Biochemist: The target is VapC, a bacterial ribonuclease, with this sequence: MKVLIDTNRYVDFCRGDPGVTEILGRAERIAMPFVSLAELRAGFRCGTLGRRNESTLLRFLSSSRVQVLYPDEQTTHSYTGLFAQLRAQGTPIPTNDLWIAALAVQHGLFLCSRDAHFDHLPQLART

The starting design is a 94-residue minibinder: NLADDGKPKPGDSPEVRRFRKELRKLLRKLDRVESKEMKFFLKVLRIRQANGGNQKFVKKLLKYAKKKKAKFRKVLRKLERQARKVRRKIKAAQ

Predicted structure:
């Protein structure tokens, strides 16, 4: 199973959530979207997640199973398709969530997130 | 750090060995269901891409995908609960 993990599920993992620990322990590959990396670092800087959390994050990212996903040109095509669908549905989602969804679609990943915004995109595989 | 994957360990009692075998069966079932789920969603994505100009068809496709997602989630949650139960039995027997 190849998994894309968002900010909140990463924090749940750091707190020892047994469900997320099981998912990540079974995962063949773990991806973190670039927006979730940015959200975590913004939280560290603003003091909401503490200063020692950057070293914990770097340790997590150093695992051979873990990578950060950045957008490329193909991501913009997935993004645009999802944007048009959400507009037609009348169900907008935050821009960062739309980038996460675009990366999940592009790379064929199980999205590990508890965010209800992704319920508007039934085509997303979720774990 | 990692959840018990059911691999046999030296010194396991016959009871613990039985629980690890059960756990391996459950984890294989989980992998099979997850593979079927991903194959289904990749097919949905391909069909949607091929028919993106037909909004009525896409709406029906996504409604069907939502139903199938719920069915996959139900099966996976059951297997995950069963695996957690077996892991607790292993801990209790050690």
């Amino acid at each position: 199973m190849k998994v894309l993990i968002d900010t909140n599920r990463y924090v749940d993992f750091c707190r020892g959530d047994p469900g997320v620990t099981e998912i990540l322990g079974r995962a063949e590959r773990i991806a973190m979207p670039f927006v979730s990396l940015a959200e975590l670092r913004a939280g560290f800087r603003c003091g909401t997640l503490g200063r020692r959390n950057e070293s914990t994050l770097l340790r997590f990212l150093s695992s051979s199973r873990v990578q950060v996903l950045y957008p490329d040109e193909q991501t913009t095509h997935s993004y645009t398709g999802l944007f048009a669908q959400l507009r037609a549905q009348g169900t907008p989602i935050p821009t960062n969530d739309l980038w996460i969804a675009a990366l999940a679609v592009q790379h064929g990943l199980f999205l590990c997130s508890r965010d209800a915004h992704f319920d508007h995109l039934p085509q997303l595989a979720r774990t | 750090n990692l959840a018990d994957d059911g691999k046999p360990k030296p010194g396991d009692s016959p009871e613990v060995r039985r629980f690890r075998k059960e756990l391996r069966k459950l984890l294989r079932k989980l992998d099979r269901v997850e593979s079927k789920e991903m194959k289904f969603f990749l097919k949905v994505l391909r069909i949607r891409q091929a028919n993106g100009g037909n909004q009525k068809f896409v709406k029906k496709l996504l409604k069907y995908a939502k139903k199938k997602k719920a069915k996959f989630r139900k099966v996976l949650r059951k297997l995950e609960r069963q695996a957690r139960k077996v892991r607790r039995k292993i801990k209790a027997a050690q």

Where does it sit on the target?

Structural biologist: Its two helices lie across target helix residues, including E22, R26, Q85 and V105, the stretch from G108 to F110, and the loop from L121 to R126. All structures and binding outcomes here are computed, and none is measured.

Biochemist: How does predicted affinity change with R48V in the binder's first helix?

Structural biologist: It rises. Arginine hydrogen-bonds to the target's Q85 and G81 backbone, whereas valine only packs against Q85. Other contacts shift, with binder M38 reaching target A125 and binder V44 reaching target Q123, so a smaller residue may let the helix settle better. This variant becomes the current lead.

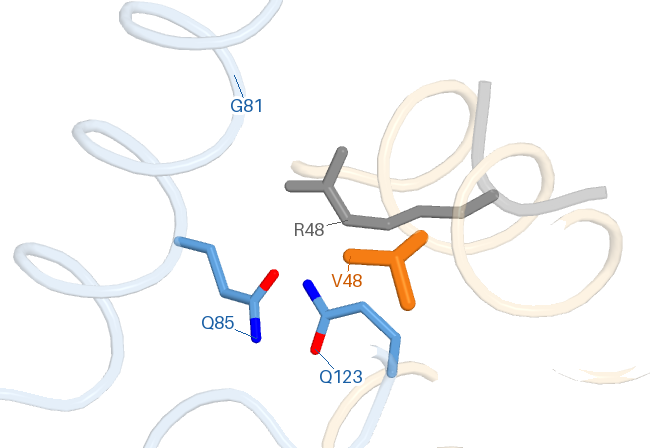
R48V with target G81, Q85 and Q123, showing the old side chain in gray, the new in orange and target residues in blue. Here and below, any dashes link polar atoms that lie close in one sampled model; the discussion ignores those that don't recur across predictions.

Biochemist: Does adding L62V, in the second helix, tighten the hold?

Structural biologist: Seemingly not; the predicted grip is far looser. Leucine rests against target P122, but with valine the binder cannot be placed reliably. Shorter reach or valine's poorer fit in helices could be responsible, though there are no dependable contacts to judge from. L62 stays.

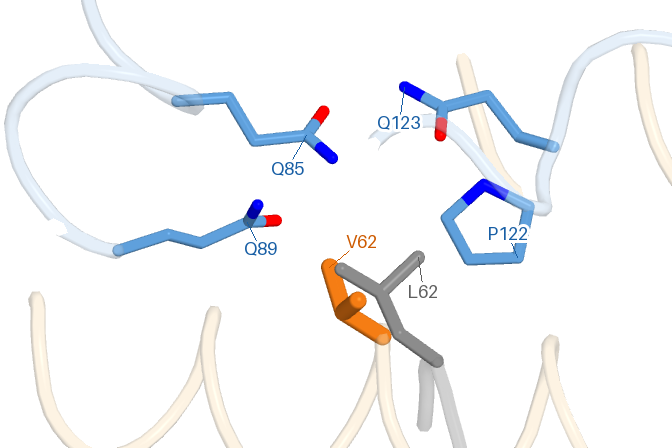
L62V with target Q85, Q89, P122 and Q123.

Biochemist: If F41L were the only difference from the current lead, would binding stay the same?

Structural biologist: No, it is predicted to increase greatly. From the first helix, phenylalanine touches target P122, Q123 and A125, and leucine keeps the last two. The contacts alone don't explain the gain; perhaps a smaller, flexible side chain fits this loop better than a rigid ring. F41L is carried forward.

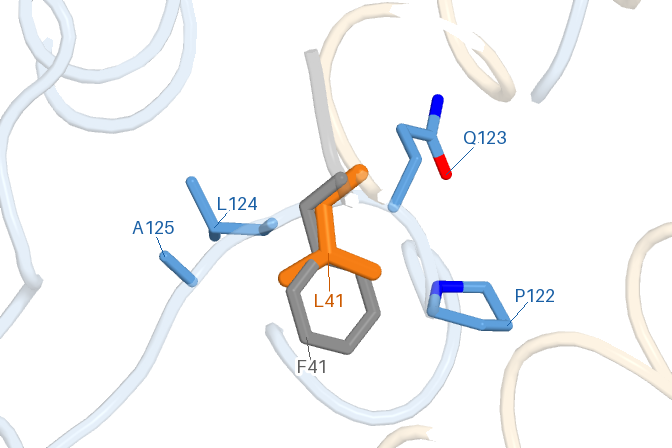
F41L with target P122, Q123, L124 and A125.

Biochemist: What does L45D, one helical turn along, do to predicted affinity?

Structural biologist: It raises it. Aspartate keeps leucine's packing against target V105 and Q123 and adds a hydrogen bond to Q123. Binder Q49 also gains a hydrogen bond to target Q85, while binder L42 and Q55 meet target G108 and A88, respectively. A polar group seems to suit this partly polar patch, and L45D joins the current lead.

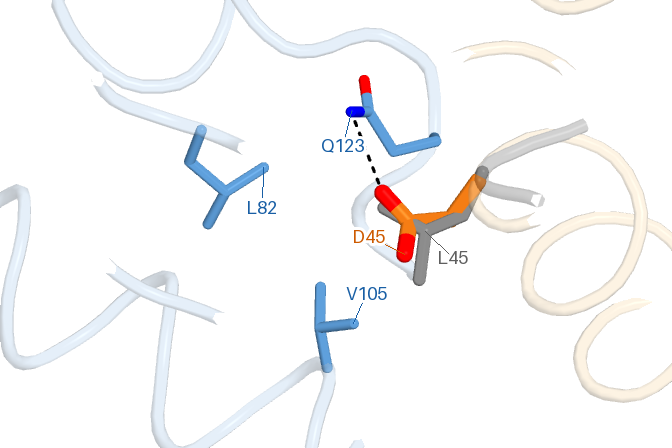
L45D with target L82, V105 and Q123.

Biochemist: Does the M38H variant hold on more tightly?

Structural biologist: Apparently not; its modelled hold is much weaker. Methionine extends from the first helix across target G108, L109, F110 and A125. Histidine hydrogen-bonds to the G108 backbone but loses L109 and A125, and binder L42 and D45 lose some packing too. The new bond probably cannot replace a pliable hydrophobic chain, so M38 stays.

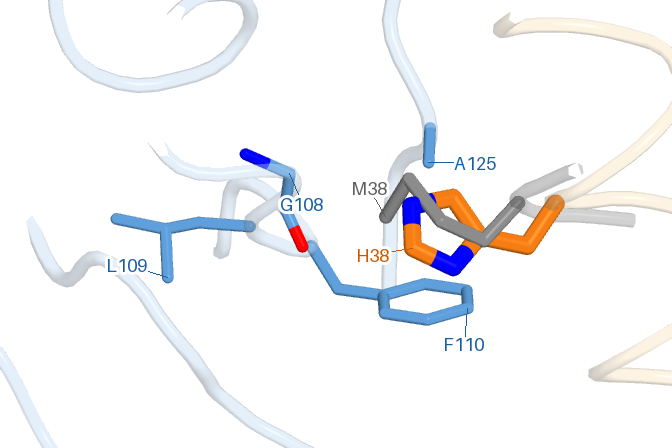
M38H with target G108, L109, F110 and A125.

Biochemist: With only A3L, in the binder's opening loop, would binding be unchanged?

Structural biologist: Yes, roughly, by prediction. Both residues touch target G25 and form a backbone-to-backbone hydrogen bond with it. Leucine also reaches target E22 and R26, but hydrophobic bulk may gain little against charged residues. The current lead keeps A3.

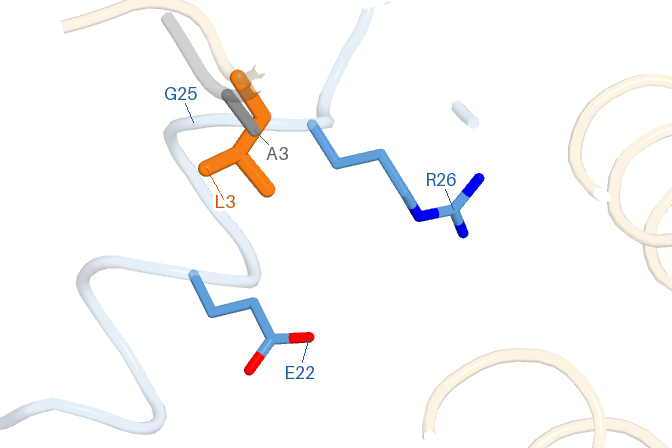
A3L with target E22, G25 and R26.

Biochemist: Describe the effect of D45H.

Structural biologist: Predicted affinity holds steady. Histidine preserves the packing against target V105 and Q123 and the hydrogen bond to Q123, and additionally touches target L82. This suggests that the negative charge is dispensable, though D45 remains in place.

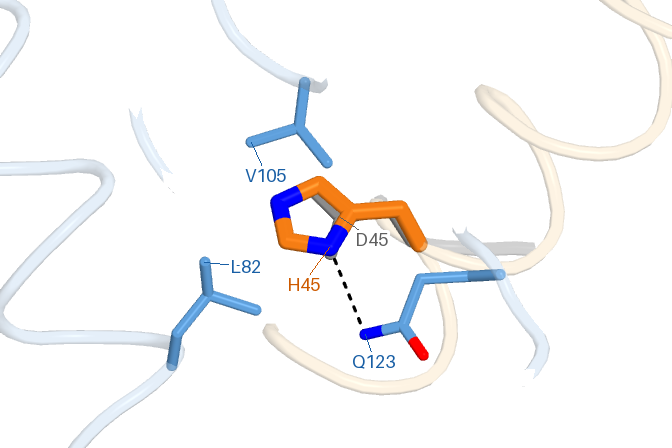
D45H with target L82, V105 and Q123.

Biochemist: Does K69R, in the second helix, give a firmer grip?

Structural biologist: Seemingly not; the computed grip is similar. Either residue lies against target P122 and hydrogen-bonds to the backbone of P122 and L124. Arginine also brings its positive charge near that of target R26, with no evident net cost. K69 is retained.

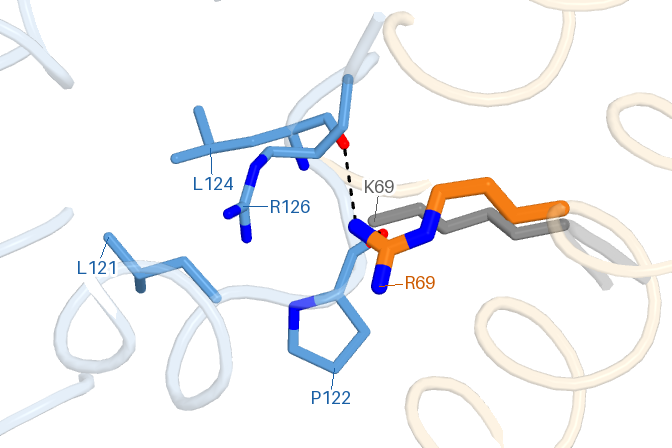
K69R with target L121, P122, L124 and R126.

Biochemist: If L42M were the sole substitution, would binding remain the same?

Structural biologist: Yes, it is expected to be about the same. Leucine, in the first helix, packs against target V105 and G108, while methionine merely grazes G108. That packing appears to contribute little. L42 stays.

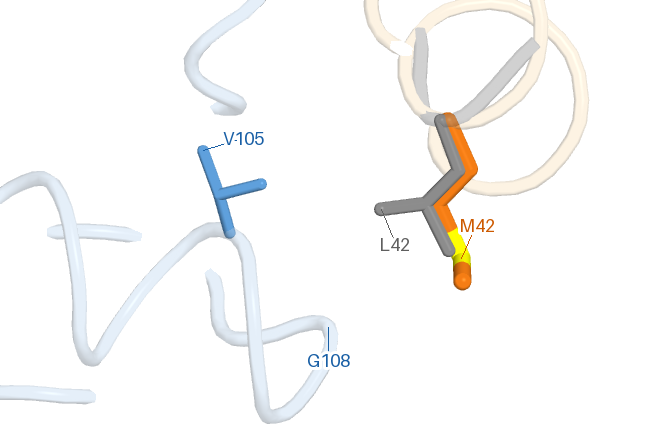
L42M with target V105 and G108.

Biochemist: How does predicted affinity respond to Q55Y in the second helix?

Structural biologist: It hardly moves. Glutamine touches target A88, whereas tyrosine finds no consistent partner, so this contact looks peripheral. The substitution is not kept.

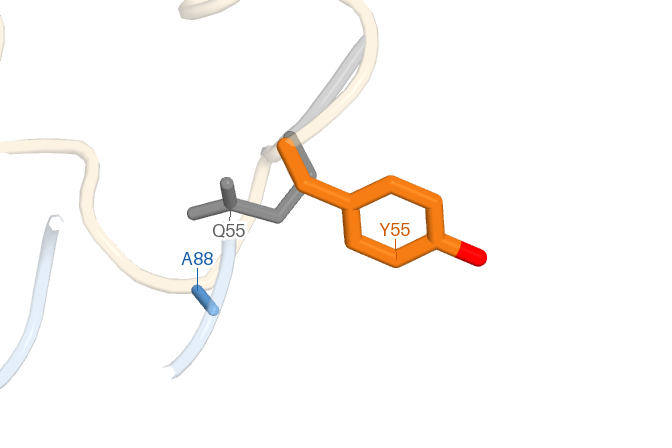
Q55Y with target A88.

Biochemist: Does the L2G variant bind more tightly?

Structural biologist: It seems not; predicted binding is comparable. Leucine in the opening loop leans on target R65, and glycine only brushes target G25. The side chain appears expendable, but the current lead is unchanged.

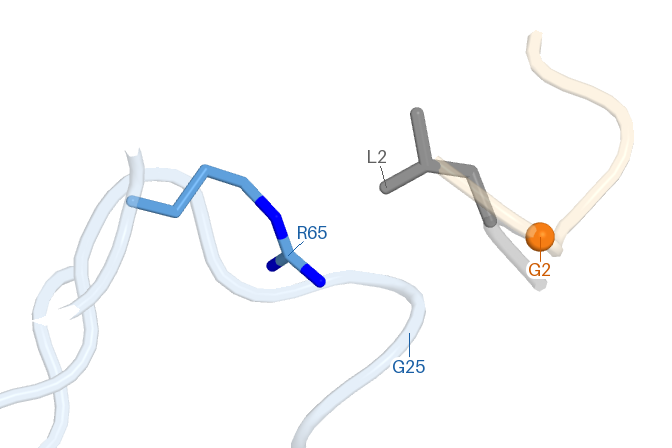
L2G with target G25 and R65.

Biochemist: Would E80D alone leave binding as it is?

Structural biologist: Yes, more or less, as modelled. Glutamate in the second helix forms a salt bridge with target R26, which aspartate, one carbon shorter, scarcely reaches. Binder E34 also pairs with R26, which may cushion the loss. E80 is retained.

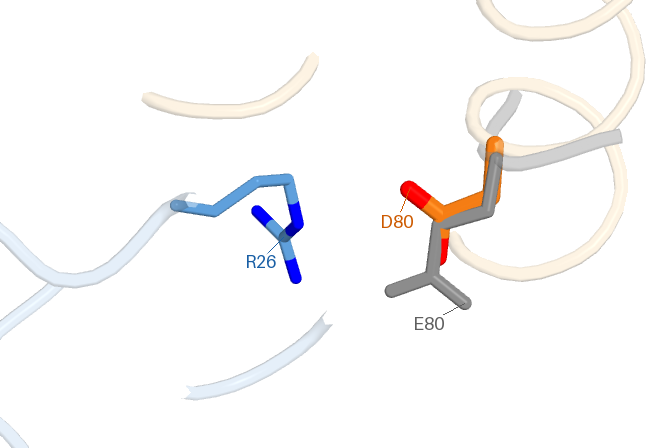
E80D with target R26.

Biochemist: What happens to predicted affinity with L2D?

Structural biologist: It stays level. Leucine's contact with target R65 disappears, and aspartate makes no lasting contact despite carrying the charge opposite to arginine's. The chain end may be too mobile to hold a salt bridge. L2 stays.

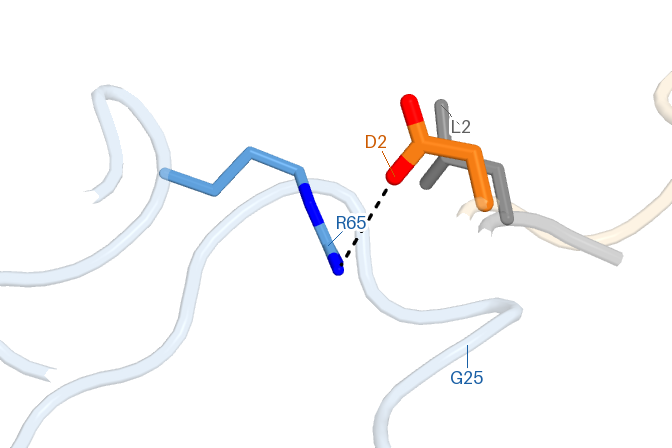
L2D with target G25 and R65.

Biochemist: Does D45Y strengthen the hold?

Structural biologist: Apparently not; the predicted hold is much the same. Tyrosine packs against target L82, V105 and Q123, and hydrogen-bonds to target S78 instead of Q123. Binder Q49 loses its bond to target Q85, and binder Q55 leaves target A88. Aspartate, histidine and tyrosine each form a hydrogen bond here, which may be their shared advantage over leucine. D45 is kept.

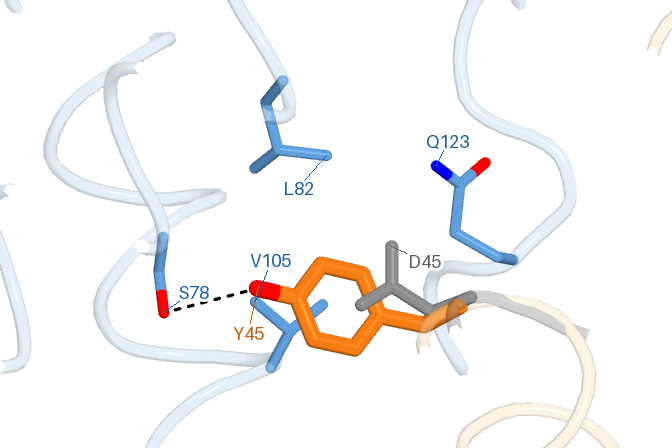
D45Y with target S78, L82, V105 and Q123.

Biochemist: If L2S were the only change, would binding be the same?

Structural biologist: Yes, the prediction is about equal. Serine only skims target G25 and R65, where leucine packs against R65. As with glycine and aspartate, giving up that packing seems to cost little. The current lead stands.

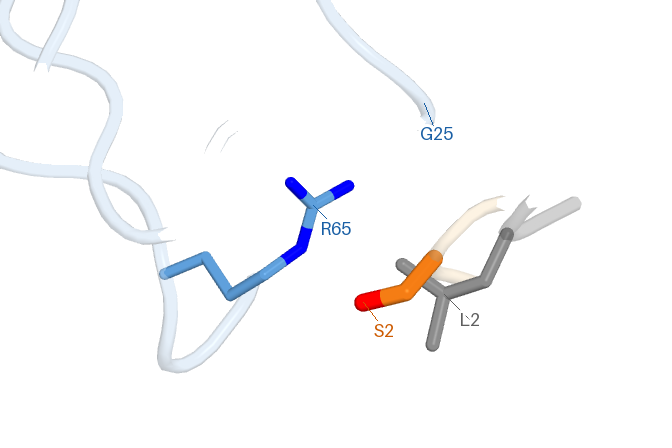
L2S with target G25 and R65.

Biochemist: Describe the change in predicted affinity from Q55N.

Structural biologist: There is essentially none. The shorter asparagine loses touch with target A88, and neighbouring binder N54 takes up that contact. Since tyrosine is also tolerated, position 55 probably matters little. Q55 stays.

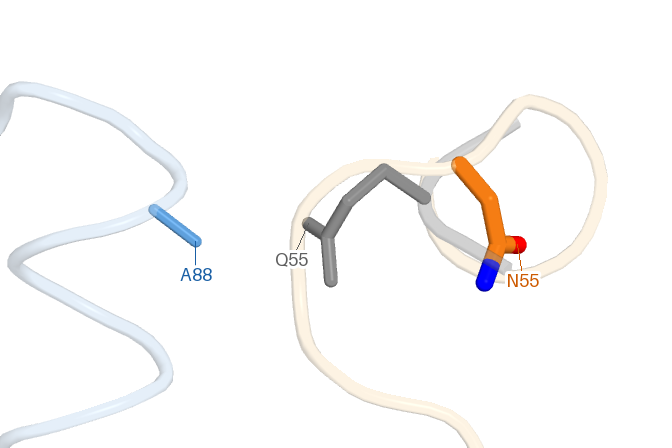
Q55N with target A88.

Biochemist: Which design ranks best overall?

Structural biologist: R48V/F41L/L45D, which has a confidently modelled interface and is predicted to bind far better than the start. Its sequence is: NLADDGKPKPGDSPEVRRFRKELRKLLRKLDRVESKEMKFLLKVDRIVQANGGNQKFVKKLLKYAKKKKAKFRKVLRKLERQARKVRRKIKAAQ

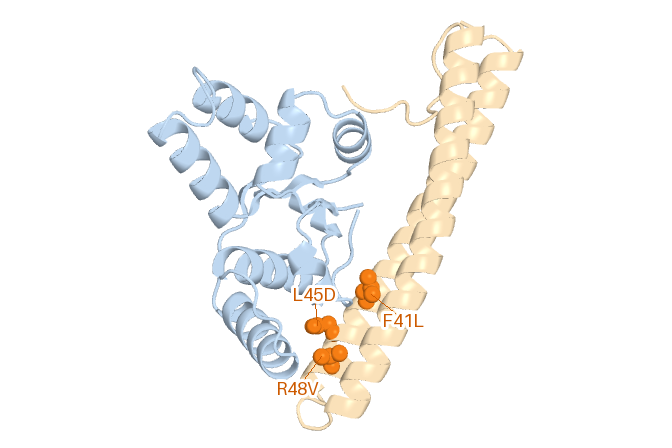
The whole final complex, with the target in pale blue, the binder in pale orange and the R48V/F41L/L45D side chains as orange spheres.

Biochemist: So what does this target want from a binder?

Structural biologist: The predictions favor aliphatic packing at the centre: binder M38 against target G108 to F110 and A125, binder L41 against target Q123 and A125, and binder L62 against target P122. Alongside, they favor a side chain at binder position 45 that both packs and hydrogen-bonds, and compact valine over arginine at 48.

Binder K69 and R73 hydrogen-bond to the target loop's backbone, and binder E34 and R84 pair with target R26 and E22, although no variant shows how much those bonds contribute. Binder positions 2, 3, 42, 55 and 80 tolerate the substitutions tried without benefiting. Above all, the predictions argue against histidine at 38, phenylalanine at 41 and valine at 62.